Substitutions in a minibinder against aminopyrimidine aminohydrolase

The binder covers a mostly helical surface of aminopyrimidine aminohydrolase from Lactobacillaceae, where alanines, glycines and an isoleucine lie among charged side chains. All structures and binding outcomes described here are computed, not measured.

Target sequence: MTFSEQALQNNERMWQASIHHPFIKQLSDGSMPEDVFRYYLIQDHHYLHDFAKIHELTAATSDDGHVKRMLAELAAGLRAGEISTRETFFKELNISDADVKQTPMAPTTYAYTSHMYRTLTDQGVAAAVAGLLPCAWLYADIGKHLVGLHSPVPIYQAWIDSYQADDYVDSVADQLALTNAIADQADEATQAKMQLAFARSTHYEHDFWQMVLDKQGWK

Starting binder sequence: SDDAEIDAELIELLRAIADIASDDEELRKLLQRLAALFKDFVEYRRAGDDDGRDEVRAEIEDVMDEARRVVKDNKRRRVANRLLRVLERYLRNH

The two are predicted to dock like this:
Amino acid sequence: MTFSEQALQNNERMWQASIHHPFIKQLSDGSMPEDVFRYYLIQDHHYLHDFAKIHELTAATSDDGHVKRMLAELAAGLRAGEISTRETFFKELNISDADVKQTPMAPTTYAYTSHMYRTLTDQGVAAAVAGLLPCAWLYADIGKHLVGLHSPVPIYQAWIDSYQADDYVDSVADQLALTNAIADQADEATQAKMQLAFARSTHYEHDFWQMVLDKQGWK
Amino acid sequence: SDDAEIDAELIELLRAIADIASDDEELRKLLQRLAALFKDFVEYRRAGDDDGRDEVRAEIEDVMDEARRVVKDNKRRRVANRLLRVLERYLRNH
């Protein structure tokens, strides 16, 4: 059993809760209020800034040329996709710089990104790579789950389409292969750190959907 | 609307992807040229020089077409293909 197969098995309940989350249901059936989707896009913008940076920092920390190149490529893809979101989704919904400033990083977004930075600094490259995997993989699985469904709201369908695209799915396959190759060369203590980082990220993925539905703020 | 952050990010991204393509001299040079042309495009746009902007836009589009030919069907160039699509969208919007 590969690292990723074991990690998914160990986190199956939370993974399925994310795929079947009310956020995903409301997106696909078109019932999601637009202000909830705007909130998601802004929080995702905050998240992706750190997520791309963490890939770059992990690449810089690794001594393995292949790992460095793969993470640098993933980071560049994330930055390109985030620019695309601002050039498409933000413009269609008229999300301004002022709107973004008025919706600061929420507690769950902060905790999730902090977990990823802390994993790199405290637990090393292998654990960091494992902690980066759930976001990419979960979104590909959500895209797969939604095959054949068409949201009546065109912009919600555009979101779904982006996670079904071949370049995204192929990128996730490459990231899975990278993570499994790292685990195959890792000792038992390092594999345990990788499993914990994956599990924590899986938990935060679910909490991110709930944060969005609640439009979480600081108390 | 101030696109200063997107402009800077695109310049940095073009350079980063050129560095990733360092083993492909032809692609690396094309991406480096796109970065320089895009910087000129941004300067013309900010200066309100529509003629300069349009001339550089045409030059960018020509270099993008050449870059697309070089990266065509190469799975190892996936991120370059994504960048070219993003730049195309940007030019349509600006």

The 94-residue binder lays its first and fourth helices along target A72 to K91, and the fourth also reaches an acidic patch at target D167, D170 and D174. Each design is built on, and compared with, the current lead, initially the starting binder. Substitutions always refer to the binder.

The first design is L13->E/R76->Y/R82->Q/N93->D. In the lead, L13 packs against target A76, R79 and A80, R76 grazes target E73, R82 lies over target G77 and A80, and N93 hydrogen-bonds to target E87. Against the current lead, the set is predicted to give a much poorer binder. Q82 bonds to the backbone of target G77, but E13 loses target A80, and D93 trades its hydrogen bonds for a like-charge approach to target E87. Acids beside an alanine and a glutamate may both be costly.

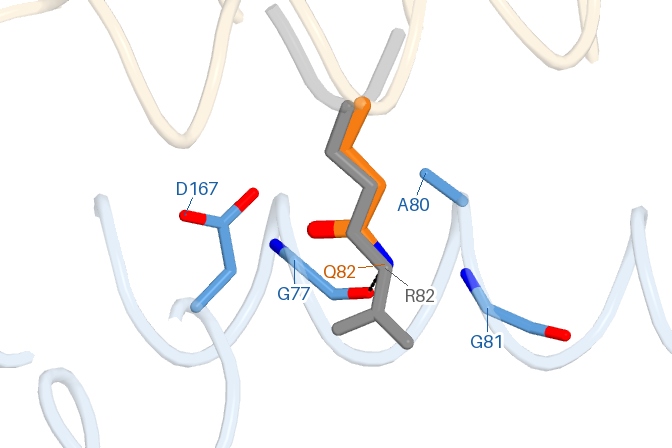
R82->Q near target G77, A80 and D167, with the old side chain gray, the new one orange and target residues blue. In every panel, a dashed line is a polar contact in that particular model; the text goes by what most predictions agree on, which may be fewer bonds.

E5->Q/L13->F/R76->H changes the same leucine, along with residues that brush target R86 and E73. These substitutions sharply reduce predicted affinity. No reliable pose emerges, so contacts cannot explain the result, although a rigid ring may fit poorly where leucine sat.

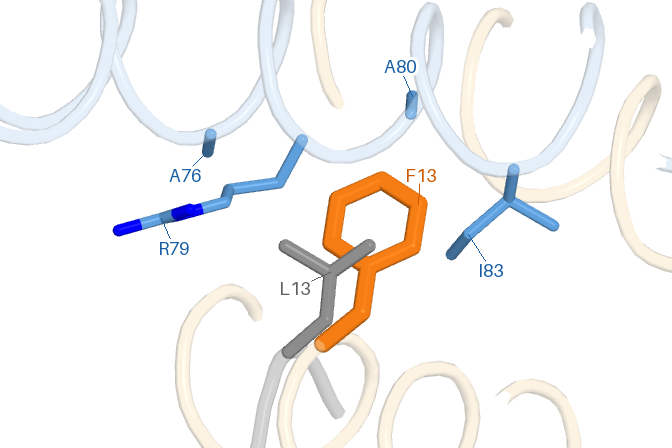
L13->F with target A76, R79, A80 and I83.

In I20->A/R78->Y/N93->Y, the original I20 rests on target A72, R78 forms a salt bridge with target D174, and N93 bonds to target E87. Taken together, the changes appear to strongly disfavor binding in the model. Binder A20 and Y93 make no lasting contact. Y78 still covers the acidic patch and hydrogen-bonds to target D174, but lacks the positive charge that probably suits this site.

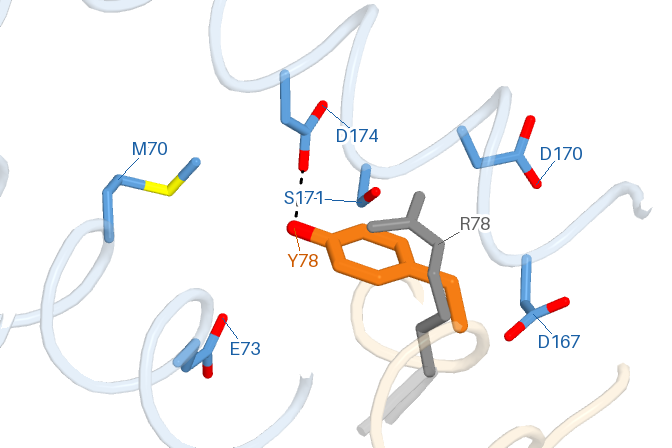
R78->Y with target D167, D170, S171 and D174.

A8->D/R82->Q/V86->A alters A8, which lies away from the target, R82 over target G77 and A80, and V86 on target A80 and I83. The variant shows essentially unchanged predicted binding, and the lead stays. Q82 makes only glancing contact, A86 keeps target I83, and binder R89 gains a hydrogen bond to target S84. Since Q82 is tolerated here, it is unlikely to explain the first design's loss alone.

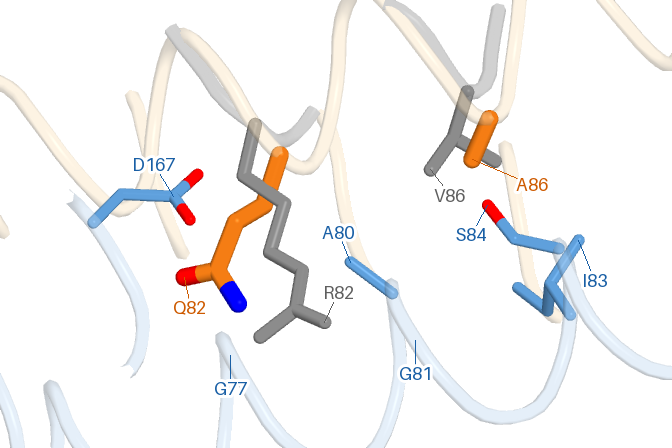
R82->Q/V86->A with target G77, A80, I83 and S84.

Next comes E9->D/V79->F/V86->L/N93->E. Binder E9 pairs with target R86, V79 touches target E73 and A76, V86 sits on target A80 and I83, and N93 bonds to target E87. The set is predicted to leave the binder about as good as the lead, and is not adopted. D9 preserves the salt bridge and L86 extends to target S84, while F79 loses target A76 and E93 scarcely reaches target E87. Gains and losses may cancel.

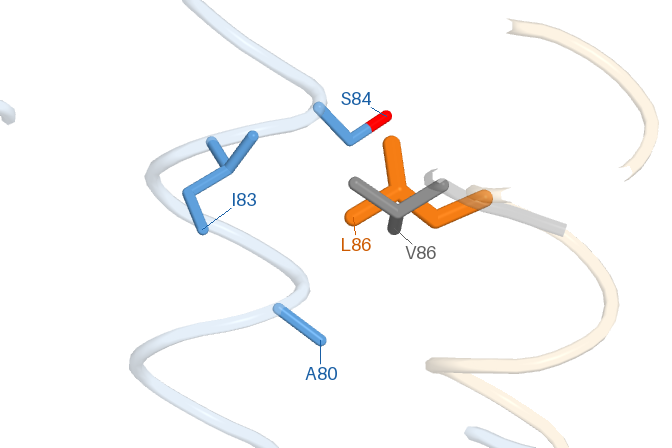
V86->L with target A80, I83 and S84.

R82->K/R85->K/Y90->F replaces the arginine over target G77, an arginine paired with target D167, and a tyrosine grazing target E87. The substitutions are roughly neutral for predicted affinity, leaving the lead in place. K82 bonds to the backbone of target G77 and binder F90 packs against target E87. K85 makes no stable contact, which suggests that the salt bridge from this position is dispensable.

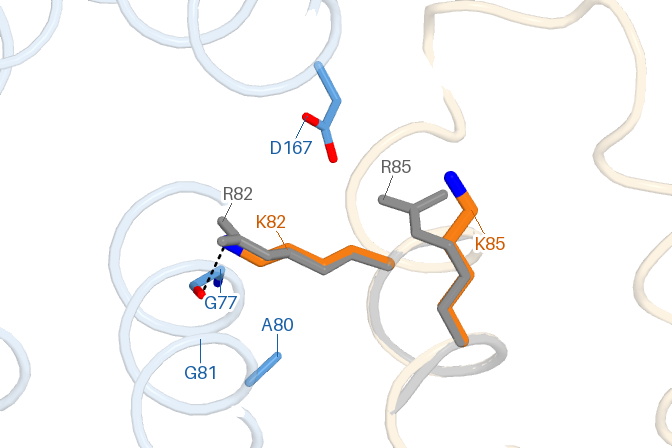
R82->K/R85->K with target G77, A80 and D167.

L10->Y/L13->F/I20->V/Y90->R changes the residues on target I83, on target A76, R79 and A80, on target A72, and near target E87, respectively. The combination appears highly unfavorable for modelled binding. Again there is no dependable pose to inspect. Both designs with F13 behave this way, which casts suspicion on that ring without isolating it.

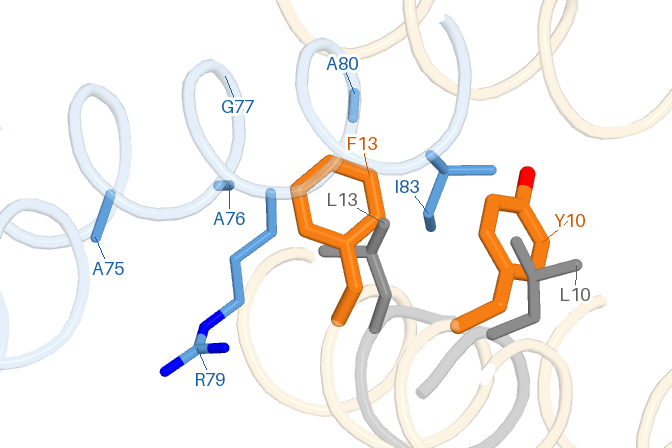
L10->Y/L13->F with target A76, R79, A80 and I83.

R76->E/R78->G/R82->M removes arginines that lie near target E73, on the acidic patch and over target G77. This variant shows reduced predicted binding. E76 has no steady partner, G78 only grazes target D167, and M82 packs against that aspartate instead of target G77 and A80. Losing positive charge opposite an acidic surface is a plausible cause.

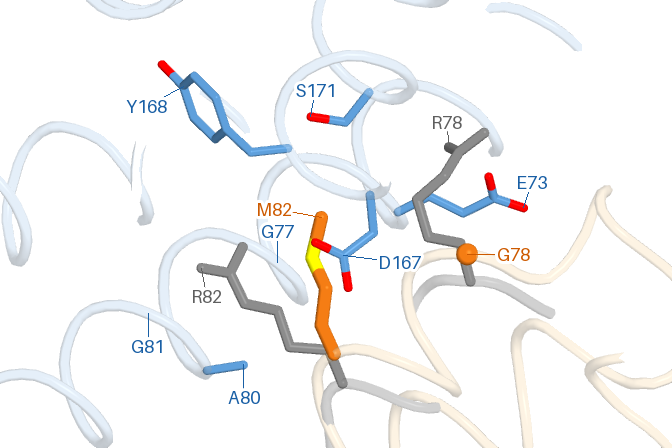
R78->G/R82->M with target E73, G77, A80 and D167.

In I20->L/R85->L/R89->Y, the outgoing residues contact target A72, D167 and T88, respectively. The result is predicted to bind about as well as the lead, which is retained. L20 keeps target A72, adds target E73 and makes a backbone hydrogen bond to target R69, while Y89 stays on target T88. L85 has no lasting contact, so its lost salt bridge again seems to matter little.

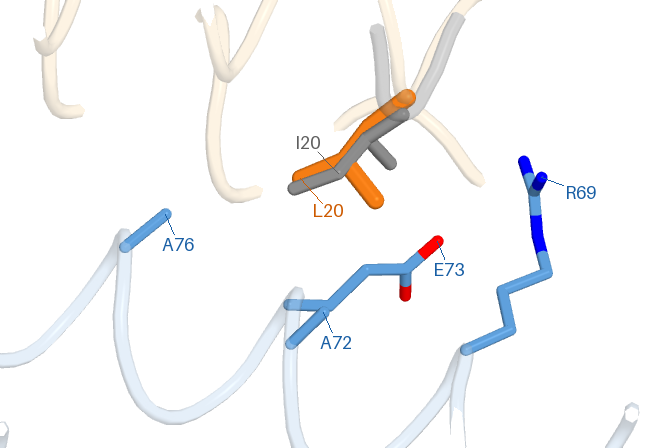
I20->L with target R69, A72 and E73.

D2->Y/E5->Q/I6->V/L10->F concerns the start of the first helix. D2 and E5 brush target D97 and R86, I6 packs against target R86 and E87, and L10 rests on target I83. The substitutions greatly lower predicted affinity. Y2 gains contact with target R86 and D97, and F10 stays on target I83, but the shorter V6 loses target E87. These modest changes do not account well for so large a drop.

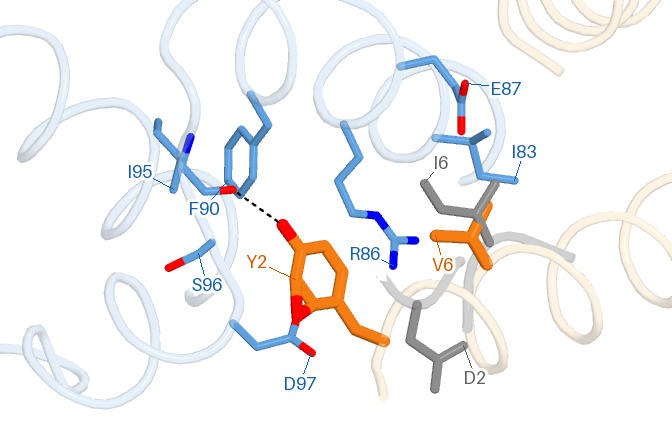
D2->Y/I6->V with target R86, E87 and D97, the old binder laid onto the new pose.

R76->N/V79->W/R82->K/R89->Y replaces residues near target E73, on target E73 and A76, over target G77 and A80, and on target T88. As a group, the changes appear to disfavor binding in the prediction. W79 loses target A76 and K82 loses target A80. K82 and Y89 were each tolerated earlier, so the bulky tryptophan or the loss of charge at binder position 76 is the likelier cause.

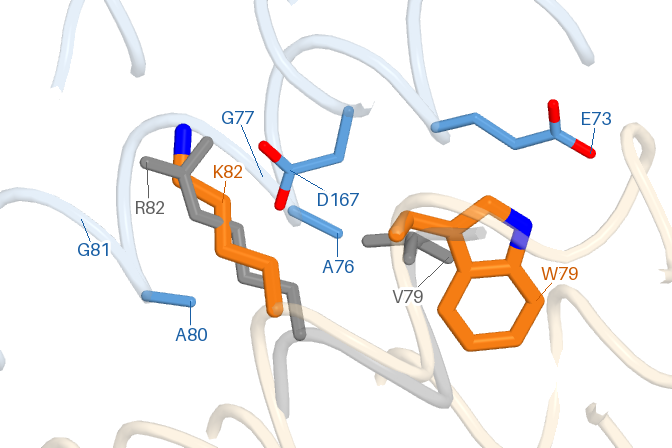
V79->W/R82->K with target E73, A76, G77 and A80.

E9->V/R78->E/R89->H substitutes the salt-bridge partners of target R86 and D174, plus the arginine on target T88. The variant shows greatly reduced predicted binding and adopts no trustworthy pose. Contacts therefore offer no explanation, but a glutamate facing clustered aspartates would be expected to repel them.

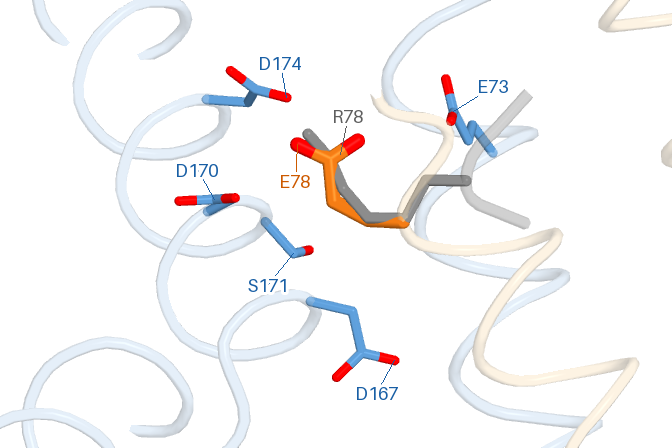
R78->E with target D167, D170 and D174.

In D2->M/A16->M/E25->P, D2 only skims target D97, while A16 and E25 make no steady contact. Against the current lead, the set is predicted to give a better binder, and it becomes the new lead. M2 packs against target R86, F90 and D97, with a backbone hydrogen bond to the last. M16 reaches target R79, and P25 stays off the interface. The flexible methionines probably add buried surface, and an acid beside target D97 is gone, though no single substitution can be credited.

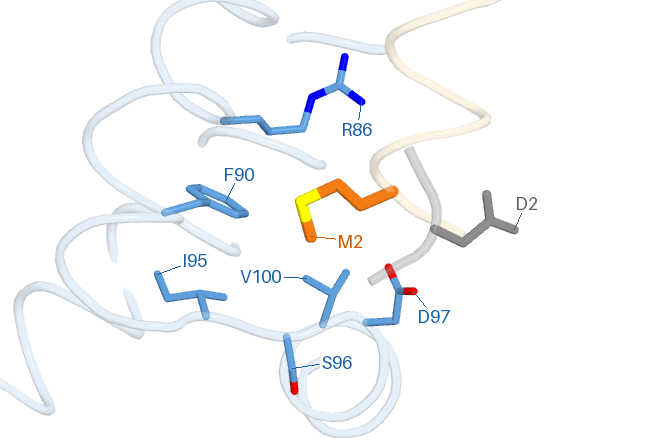
D2->M with target R86, F90 and D97, the old binder laid onto the new pose.

L31->I/N74->S/R85->L/V86->A is built on this methionine-bearing lead. L31 and N74 have no steady target contact, R85 pairs with target D167, and V86 sits on target A80 and I83. The substitutions enhance predicted affinity, and all are carried forward. L85 just brushes target S84, and A86 rests on target A80. Elsewhere, binder D3 and R76 form salt bridges with target K91 and E73. A small shift in seating may allow these pairs, but L85 and A86 each appeared in neutral designs, so the source of the gain is uncertain.

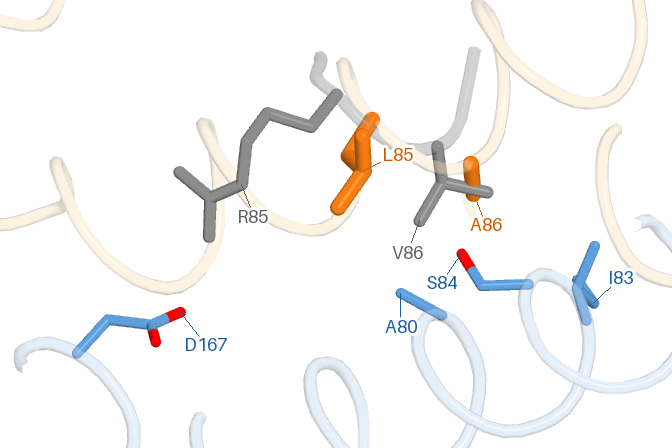
R85->L/V86->A with target A80, I83, S84 and D167.

L13->M/I20->L/R76->K/R78->A changes the leucine on target A76, R79 and A80, the isoleucine on target A72, and the arginines paired with target E73 and D174. Together they appear to weaken modelled binding. L20 and K76 preserve their predecessors' contacts. However, M13 loses target A80, binder M16 leaves target A76 and R79, and A78 gives up its salt bridge. Positions 13 and 78 are thus the more probable causes.

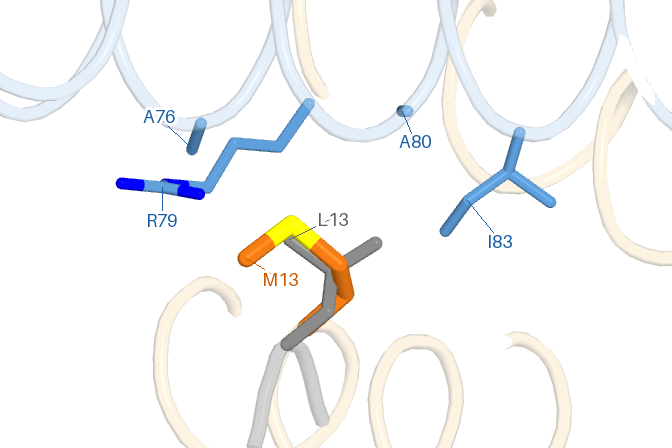
L13->M with target A76, R79 and A80.

In E5->K/I6->Q/E9->L/L13->Y, the original E5, I6 and E9 all lie by target R86, with E9 forming a salt bridge, and L13 covers target A76, R79 and A80. The variant shows much weaker predicted binding. Q6 gains hydrogen bonds and Y13 extends to target I83, but K5 brings positive charge beside target R86 just as L9 removes its partner. Binder I17 also loses target A76, perhaps because the tyrosine props the helices apart.

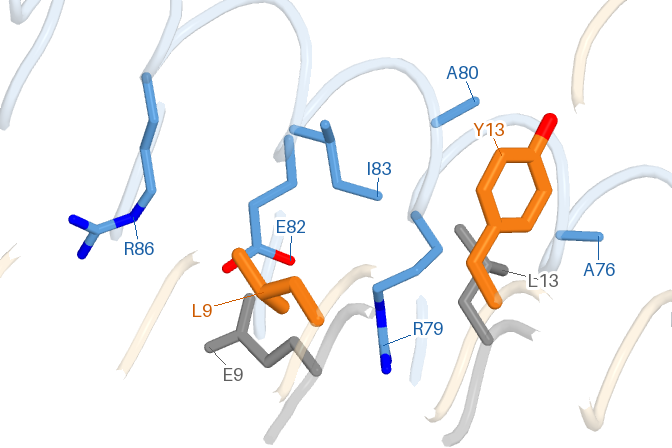
E9->L/L13->Y with target A76, R79, E82, I83 and R86.

I6->L/R82->D/N93->Y replaces the isoleucine on target R86 and E87, the arginine bonded to the backbone of target G77, and the asparagine bonded to target E87. The set is predicted to leave a poorer binder than the current lead. L6 exchanges target E87 for I83, D82 scarcely reaches the surface, and Y93 packs against target E87 and K91 without hydrogen bonding. The lost bonds and added negative charge may both contribute.

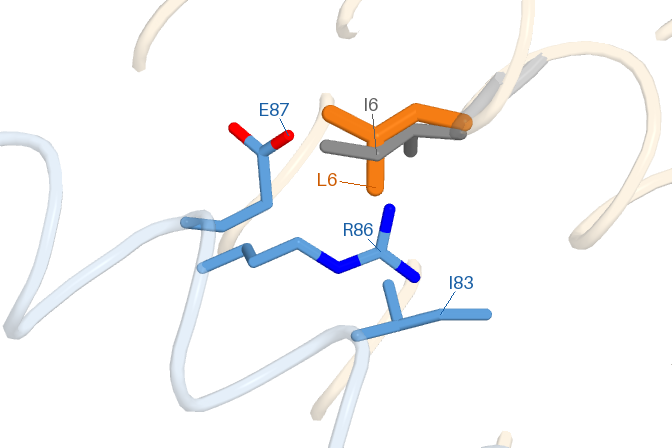
I6->L with target I83, R86 and E87.

The best design overall is the starting binder with D2->M/A16->M/E25->P and L31->I/N74->S/R85->L/V86->A. It is predicted to bind better than the start, with a confidently modelled interface.

Final binder sequence: SMDAEIDAELIELLRMIADIASDDPELRKLIQRLAALFKDFVEYRRAGDDDGRDEVRAEIEDVMDEARRVVKDSKRRRVANRLLLALERYLRNH

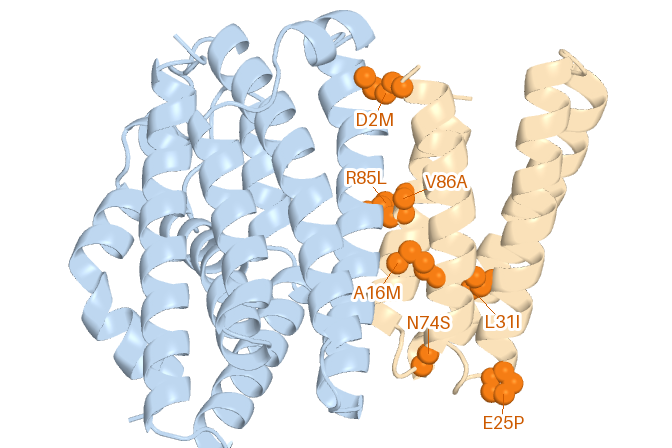
The final complex, with the target pale blue, the binder pale orange and side chains that differ from the start shown as orange spheres.

Because every design combines substitutions, the preferences at single positions are inferences. The predictions favor an aliphatic stripe along the binder's first helix: I6 on target R86 and E87, L10 on target I83, L13 on target A76, R79 and A80, and isoleucine or leucine at position 20 on target A72. Every design that replaces I6, L10 or L13, or shrinks I20, fares worse. Methionines at binder positions 2 and 16 extend this stripe to target F90 and R79.

Around the stripe, the predictions favor complementary charge: an acid at binder position 9 for target R86, and arginines at 78 for target D174 and at 76 for target E73. Binder position 82 suits a long polar or basic side chain that can reach the backbone of target G77. N93 supplies hydrogen bonds to target E87, though a design without them holds level. Binder position 85 needs no salt bridge, and 86 accepts alanine, valine or leucine. The changes to avoid are aromatic rings at binder positions 10 and 13, loss of the arginine at 78, and new acids facing the target's acidic patch.